User: What surface does this minibinder cover on the Marinobacterium histone acetyltransferase?

Target: MNELTTDPKQFLAWLYRSIPLTTAMQIERLEYDGRSLELHVPLAPNVNDKGTGFGGSISALATLTGWCMTTLYLREQGLDCDVVIADAHQSYKSPIKEAFFARVRLPDQAACDHLLNRIGERDRGRLDLEIEVLCGEQVAFVMQGRYVAIKR

Starting binder: NDLDDVELFIIVVIRYDPDDNTLNVDFSPSFDGDDDDEDTYDDLVFKYADKIAAAKAKVEFVAEFYKQDVFFGNS

Backbone model:
Amino acid sequence: MNELTTDPKQFLAWLYRSIPLTTAMQIERLEYDGRSLELHVPLAPNVNDKGTGFGGSISALATLTGWCMTTLYLREQGLDCDVVIADAHQSYKSPIKEAFFARVRLPDQAACDHLLNRIGERDRGRLDLEIEVLCGEQVAFVMQGRYVAIKR
Amino acid sequence: NDLDDVELFIIVVIRYDPDDNTLNVDFSPSFDGDDDDEDTYDDLVFKYADKIAAAKAKVEFVAEFYKQDVFFGNS
């Protein structure tokens, strides 16, 4: 297994081994094109007692999506980092009643360059990401997350 | 820096916006005795990562009840 794989299929397998609890979300699809990432899940394992998306699962999926984007971006740069979220600012906008997905895009190049410069100089850096969770075409949840990365 | 002497604080703000029926949940770790030094803050985030994650899980569990009230209760 390539420790620094950026292949979506291999990365998802690595994710499940590294964070076993993520298997409970039953991620059906990971889409990644180098600058954006989506994680798709069914409703059933992520449901609350009212038959809608459980807020904890929605938040966890969003957090994981930003974490995956940050990890994969750094791997594209040849960097093997530990990544955690520090700050999360979250908006629950509507209930989720069907299968849903989280989506993130890299910020502008200046923010990406700053992250890489800080890691190069100080072995650590930050990346602020906006993650959306969608059900169909409806944005049901938005998170602004600050991710911190430390070189291994 | 002696990271063992620093206290972790979790600042949580849960706010309902009636104009668009949105529940906002803000989660911010903060450290007493820390300064604006980014390297120190980042080290502390990693040091306390498990406690921060546990606190976030508790916050989201509580936030679920507010979310249900907003979407299905008397709003």
């Amino acid at each position: 297994m390539n420790e620094l794989t950026t292949d979506p299929k291999q990365f998802l397998a690595w994710l499940y081994r590294s964070i076993p609890l993520t298997t409970a979300m039953q991620i059906e699809r990971l889409e990644y094109d180098g600058r954006s990432l989506e994680l798709h899940v069914p409703l059933a394992p992520n449901v609350n007692d009212k038959g809608t998306g459980f807020g904890g699962s929605i938040s966890a999926l969003a957090t994981l999506t930003g974490w995956c984007m940050t990890t994969l971006y750094l791997r594209e740069q040849g960097l093997d980092c530990d990544v955690v979220i520090a700050d999360a600012h979250q908006s629950y906008k509507s209930p989720i009643k069907e299968a849903f997905f989280a989506r993130v895009r890299l910020p502008d190049q200046a923010a990406c360059d700053h992250l890489l410069n800080r890691i190069g100089e100080r072995d650590r850096g930050r990346l602020d990401l906006e993650i959306e969770v969608l059900c169909g075409e409806q944005v049901a949840f938005v998170m602004q997350g600050r991710y911190v990365a430390i070189k291994r | 820096n002696d990271l063992d002497d620093v206290e972790l604080f979790i600042i949580v703000v849960i706010r309902y916006d009636p104009d668009d029926n949105t529940l906002n949940v803000d989660f911010s770790p903060s450290f007493d005795g820390d300064d604006d030094d980014e390297d120190t803050y980042d080290d502390l985030v990693f040091k306390y990562a498990d406690k921060i994650a546990a606190a976030k899980a508790k916050v989201e569990f509580v936030a679920e009840f507010y979310k249900q009230d907003v979407f299905f209760g008397n709003s």

Model: Its second strand pairs with the target strand from Ala88 to Tyr92. Its helix runs from the target's Arg118, Arg122, Arg124 and Arg126, across Val148 and Ile150, to loops around Lys50 and Pro95. All structures and outcomes here are computed, not measured. Mutated residues are the binder's, and the partners they touch are the target's.

User: What happens with Asn24Asp, Glu60Met and Glu64Asp?

Model: Asn24 hydrogen-bonds to Ser91, Glu60 to Gln90 and Tyr92, and Glu64 to Asn48 and Gly55. The variant comes out behind in the prediction. Both aspartates keep those bonds, while Met60 only rests against Ser59 and Gln90. Methionine or the shorter Asp64 may fit less well.

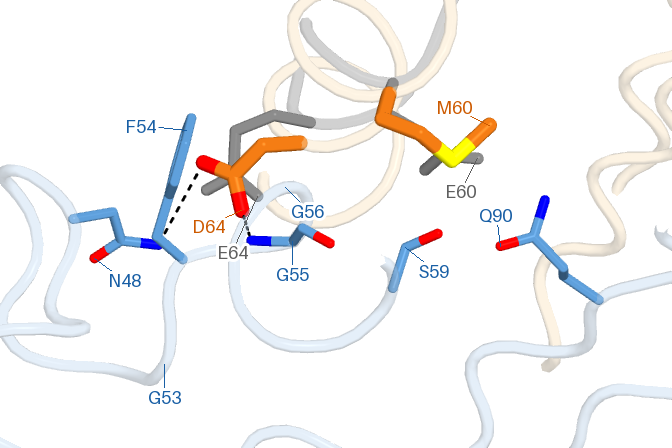
Glu64Asp and Glu60Met, old side chains gray and new orange, with target Asn48, Ser59 and Gln90 in blue. Each close-up shows one of several predicted models, with close polar atoms joined by dashes; the text follows the consensus of the predictions, so the two can differ.

User: And Phe27Val, Ser28Arg and Lys56Phe?

Model: Phe27 pairs backbones with Ala88, Ser28 hydrogen-bonds to Asp87, and Lys56 to Ser59. The modelled interaction gets stronger, making this the working design, the basis for further comparisons. Val27 keeps the pairing, Arg28 touches Asp87, and Phe56 lies along Ile85 to Ala88, plausibly burying that mostly nonpolar stretch.

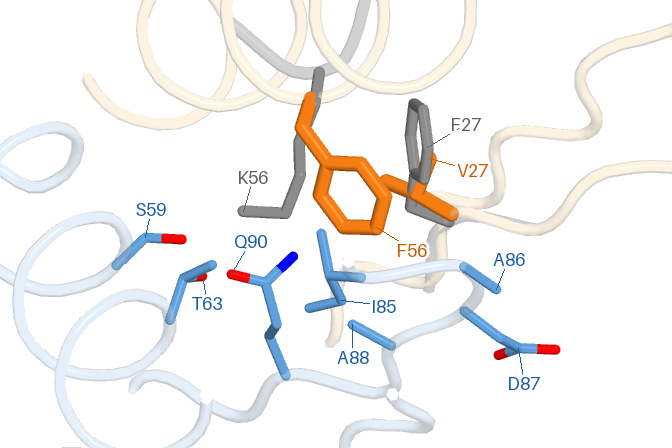
Lys56Phe and Phe27Val beside target Ser59 and Ile85 to Ala88.

User: What about Glu38Tyr with Asp42Val?

Model: Both acids form salt bridges with Arg126, and Glu38 also with Arg118. Predicted affinity increases, and both mutations are kept. Tyr38 lies against Arg118, Gly125 and Arg126, bonding to the last one's backbone, while Val42 meets Arg124, Arg126, Val148 and Ile150. Arginine stems are nonpolar, so covering them may outweigh pairing charges.

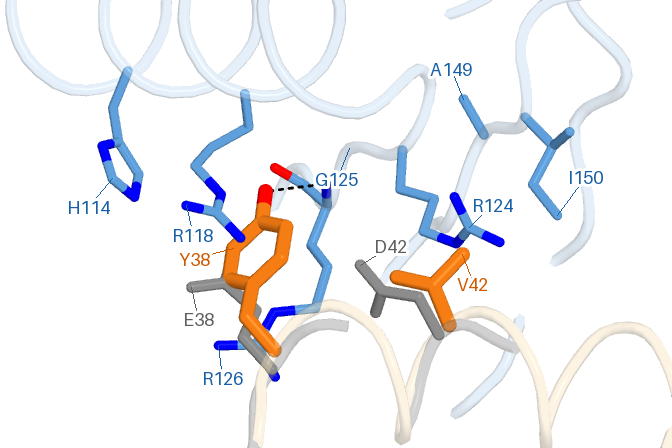
Glu38Tyr and Asp42Val among target Arg118, Arg124 and Arg126.

User: Tyr38Trp and Phe71Lys?

Model: Tyr38 holds that arginine patch, and Phe71 covers Tyr92 to Pro95. The variant falls far behind in the prediction, with no reliable placement. Tryptophan may be too bulky, or lysine a poor substitute for a ring.

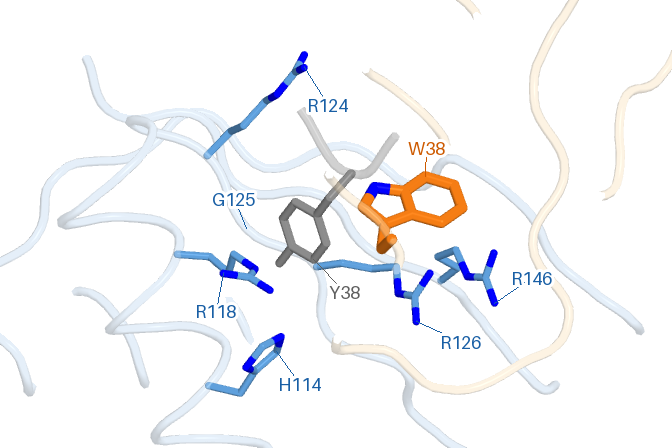
Tyr38Trp near target Arg118 and Arg126.

User: How do Val42Asp and Glu64Asp fare?

Model: Val42 reaches Val148 and Ile150, and Glu64 bonds to Asn48 and Gly55. Predicted affinity decreases. Asp64 keeps those bonds, while Asp42 regains the Arg126 salt bridge but misses Ile150. Nonpolar contact may matter more there, though Asp64 could also be responsible.

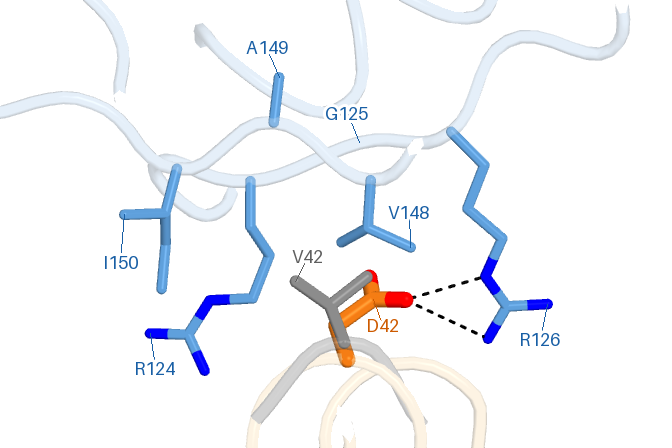
Val42Asp beside target Arg126, Val148 and Ile150.

User: Tyr38His, Asp39Asn and Gln68His?

Model: Tyr38 touches Arg126, Asp39 pairs with Arg118 and Arg122, and Gln68 hydrogen-bonds to Asp49. The modelled interaction gets much weaker. The binder's position becomes uncertain, perhaps partly because neutral Asn39 cannot form salt bridges.

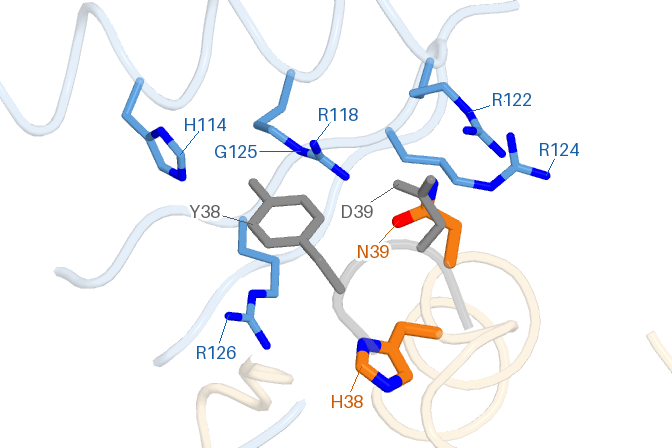
Tyr38His and Asp39Asn, overlaid on the earlier pose, near target Arg118 and Arg122.

User: What of Val25Tyr, Asp26Thr and Lys67Ser?

Model: Val25 and Lys67 both touch Tyr92, Lys67 bonds to Gly53, and Asp26 to His89. Predicted affinity decreases sharply, and no dependable complex emerges. Tyrosine might crowd the strand pairing, and serine lacks lysine's reach.

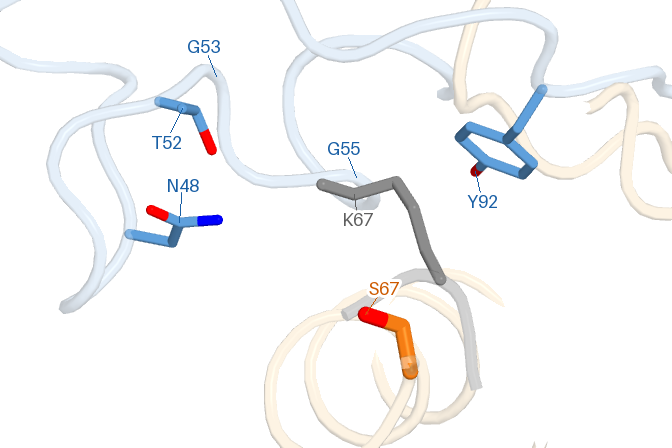
Lys67Ser, overlaid on the earlier pose, near target Gly53 and Tyr92.

User: Glu64Pro with Phe71Val?

Model: Glu64 sits against Asn48 and Phe54, and Phe71 against Tyr92 to Pro95. This comes out far behind in the prediction, without a trustworthy arrangement. Proline probably disturbs the helix, and valine offers less surface.

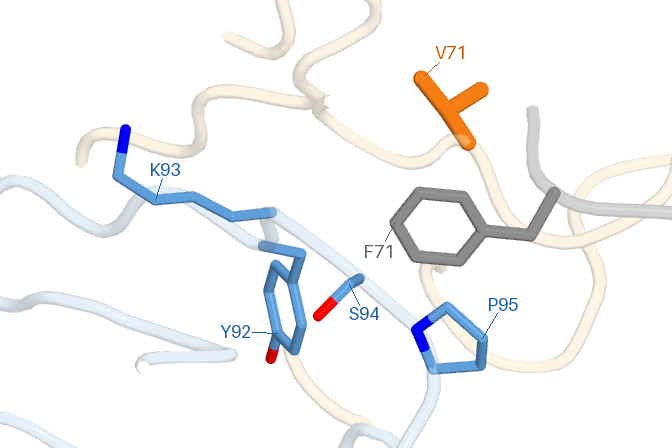
Phe71Val beside target Tyr92 to Pro95.

User: And Asp39Gln, Val42Pro and Lys67Leu?

Model: Asp39 pairs with Arg118 and Arg122, Val42 touches Val148, and Lys67 bonds to Gly53. The modelled interaction weakens greatly, leaving the contacts unresolved. A helical proline and the lost charges are both plausible causes.

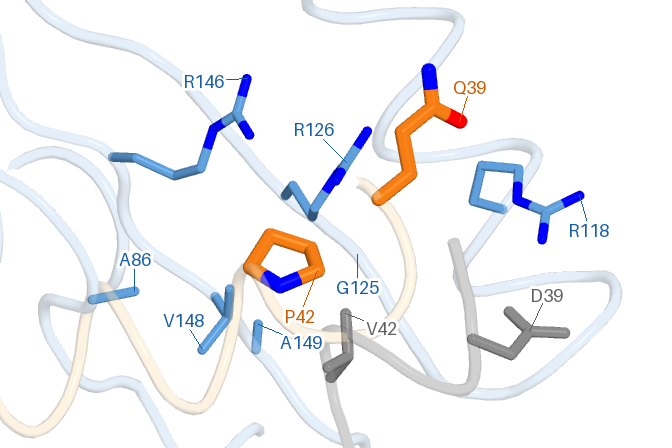
Val42Pro and Asp39Gln, overlaid on the earlier pose, near target Arg118 and Val148.

User: What do Asp5Gly, Glu60Ala and Asp69Gln do?

Model: Only Glu60 has steady contacts, now with the target's Gly56, Ser59 and Ala60. The variant comes out ahead in the prediction and becomes the working design. The new alanine just grazes Gly56 and Ser59, and the other two make no lasting contact. Shedding bulk or negative charge may help, but the contacts don't explain the gain.

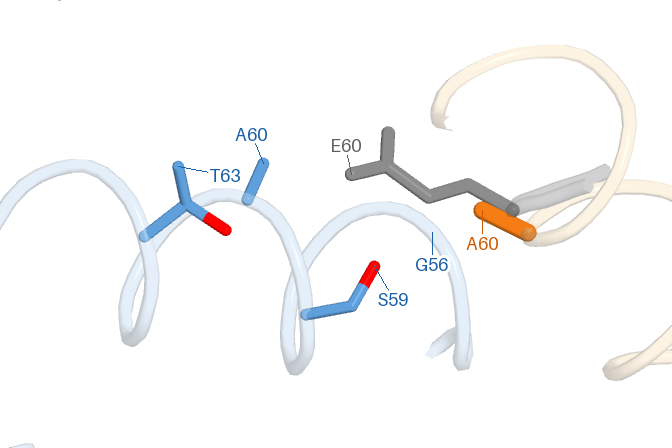
Glu60Ala facing target Gly56 and Ser59.

User: Leu23Met, Arg28His and Tyr41Glu?

Model: Leu23 pairs with Tyr92, Arg28 touches Asp87, and Tyr41 spans Ala86, Arg126, Arg146 and Val148. Predicted affinity decreases. Met23 and His28 keep their partners, while Glu41 forms salt bridges with both arginines, which may not repay losing the ring's broad contact.

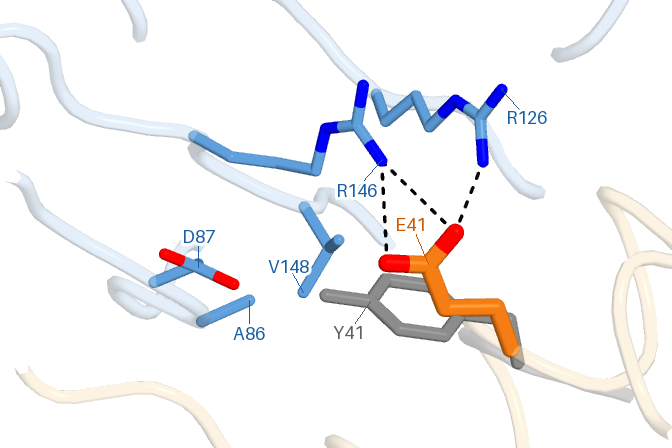
Tyr41Glu near target Arg126, Arg146 and Val148.

User: How about Tyr41Asn, Asp43Asn and Phe71Leu?

Model: Tyr41 covers that same patch, Asp43 forms a salt bridge with Arg124, and Phe71 spans Tyr92 to Pro95. The modelled interaction gets far weaker. Asn41 only hydrogen-bonds to Arg126, Asn43 meets Arg124 without a charge, and Leu71 retains just Tyr92. These losses probably add up.

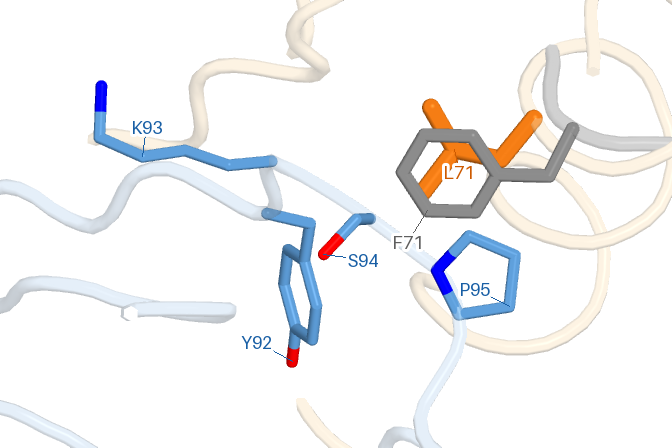
Phe71Leu beside target Tyr92 to Pro95.

User: Val42Tyr, Gln68Tyr and Phe71Lys?

Model: Val42 reaches Ile150, Gln68 meets Asp49 and Lys50, and Phe71 covers Tyr92 to Pro95. There is a large decrease in predicted affinity. Tyr68 bonds to Asn48 and Thr52, but Lys71 disengages, Tyr42 misses Ile150, and the binder's Tyr38 loses Gly125 and Arg126. Crowding and the missing Phe71 ring may both contribute.

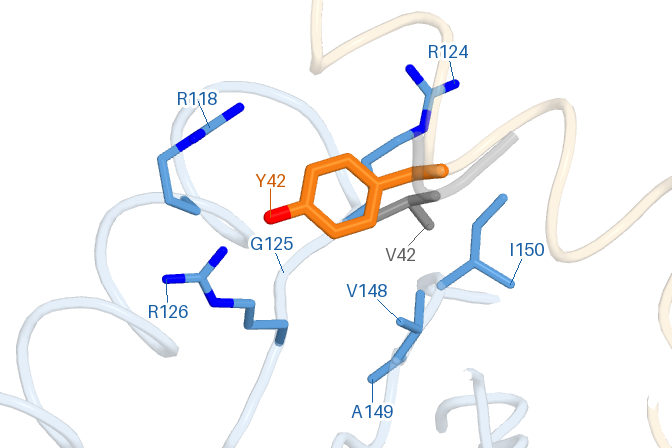
Val42Tyr among target Arg124, Gly125 and Arg126.

User: Leu23Asn with Pro29Phe?

Model: Leu23 pairs backbones with Tyr92, and Pro29 rests on Ala86 and Asp87. The prediction puts this far behind. Asn23 loses contact, and Phe29 now pairs with Ala88, suggesting that the strand slips out of register.

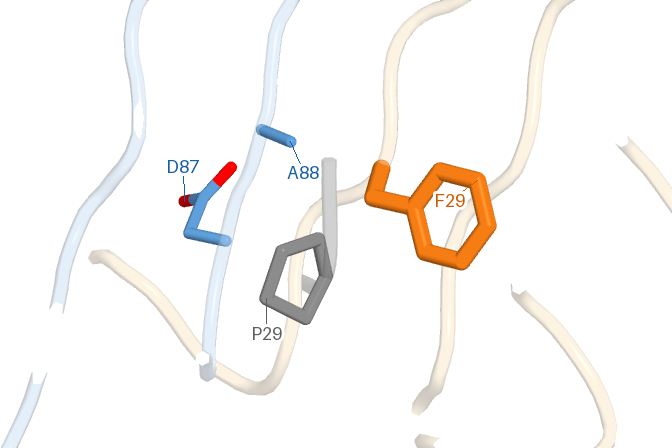
Pro29Phe near target Asp87 and Ala88, with the old binder overlaid on the new pose.

User: And Val27Leu, Ala60Tyr and Phe72Leu?

Model: Val27 pairs with Ala88, the binder's Ala60 grazes Gly56 and Ser59, and Phe72 touches Lys50, Thr52 and Pro95. The modelled interaction gets weaker. Leu27 stays paired and Tyr60 adds a hydrogen bond to Thr63, but Leu72 has no steady partner, which may be the main cost.

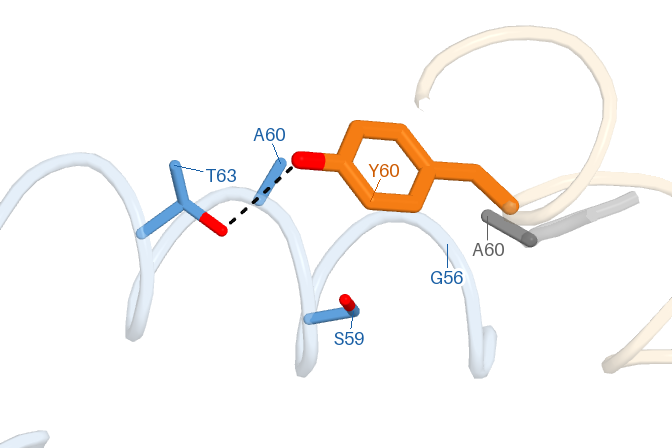
Ala60Tyr facing target Ser59 and Thr63.

User: Val42Ile and Phe71Tyr?

Model: Val42 touches Arg124, Arg126, Val148 and Ile150, and Phe71 lies along Tyr92 to Pro95. Predicted affinity is about unchanged, so the working design stays. Ile42 meets Arg124, Gly125 and Val148, while Tyr71 keeps Pro95 and bonds to the neighbouring target backbone. Similar chemistry seems tolerated.

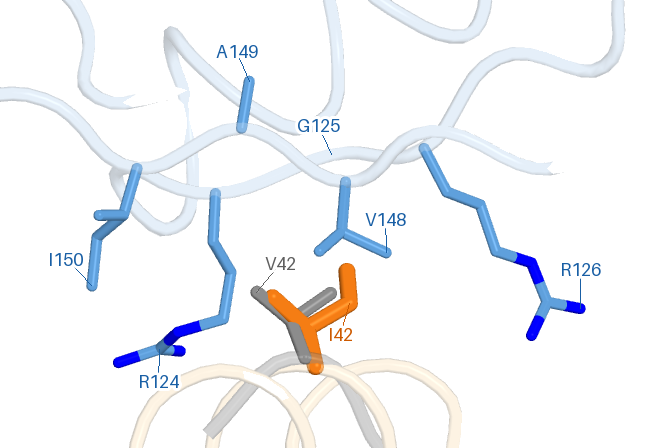
Val42Ile beside target Arg124 and Val148.

User: What about Arg28Lys with Pro29Asp?

Model: Both original residues touch Asp87, and Pro29 also Ala86. The variant comes out far behind in the prediction. Lys28 keeps its contact, but Asp29 puts a negative charge beside Asp87, probably repelling it.

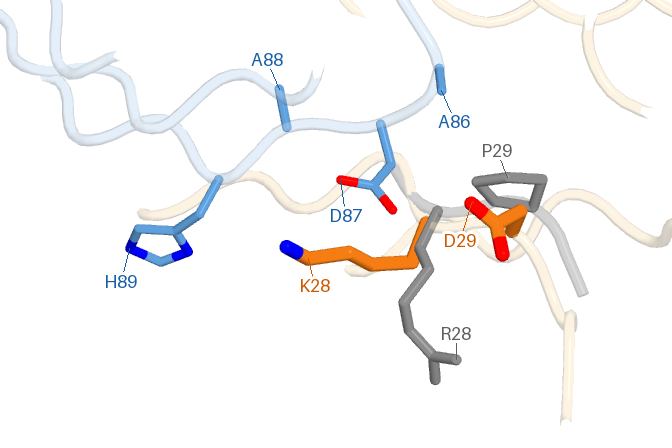
Pro29Asp and Arg28Lys near target Ala86 and Asp87.

User: Thr22Ser, Leu23Glu and Pro29Lys?

Model: Thr22 touches Ser91, Leu23 meets Tyr92, and Pro29 rests on Ala86 and Asp87. The modelled interaction gets much weaker. Ser22 shifts to Lys93, Glu23 stays paired, and Lys29 forms a salt bridge with Asp87, while the binder's Tyr41 loses Ala86 and Val148. Charge against Tyr92 or the loss of proline's rigidity may be costly.

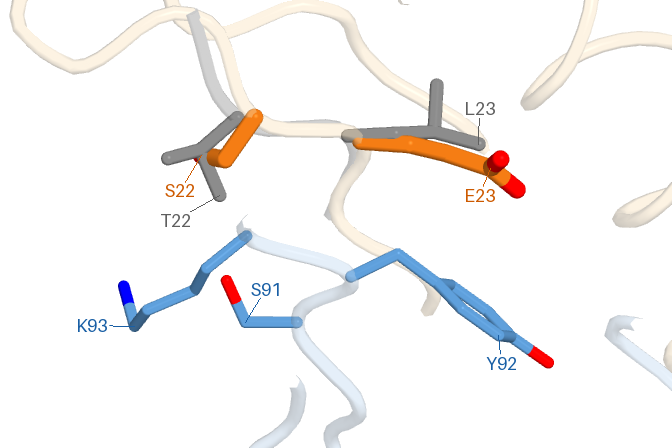
Leu23Glu and Thr22Ser beside target Ser91, Tyr92 and Lys93.

User: Which design is best overall?

Model: The working design carrying Asp5Gly, Phe27Val, Ser28Arg, Glu38Tyr, Asp42Val, Lys56Phe, Glu60Ala and Asp69Gln comes out far ahead of the start in the prediction.

Final binder: NDLDGVELFIIVVIRYDPDDNTLNVDVRPSFDGDDDDYDTYVDLVFKYADKIAAAFAKVAFVAEFYKQQVFFGNS

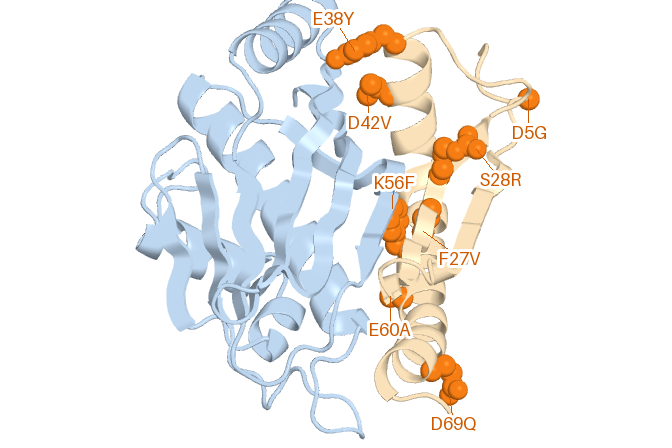
The final complex, target pale blue and binder pale orange, with mutated side chains as orange spheres.

User: So what does this target want from a binder?

Model: The predictions favor a binder strand paired through positions 23, 25 and 27, with nonpolar side chains there and proline at 29. On the binder's helix, they favor tyrosines at 38 and 41 and valine or isoleucine at 42 against the target's arginines and Val148, with acids at 39 and 43 supplying salt bridges. Further along, they favor Phe56, a small residue at 60, Glu64, Lys67 and Gln68 for hydrogen bonds, and aromatic rings at 71 and 72 around the target's Pro95.

They disfavor prolines within the helix, charges at binder position 29, acids at 41 or 42, and trading those aromatic rings for smaller or charged side chains. Because every variant combines mutations, each single-position preference remains an inference.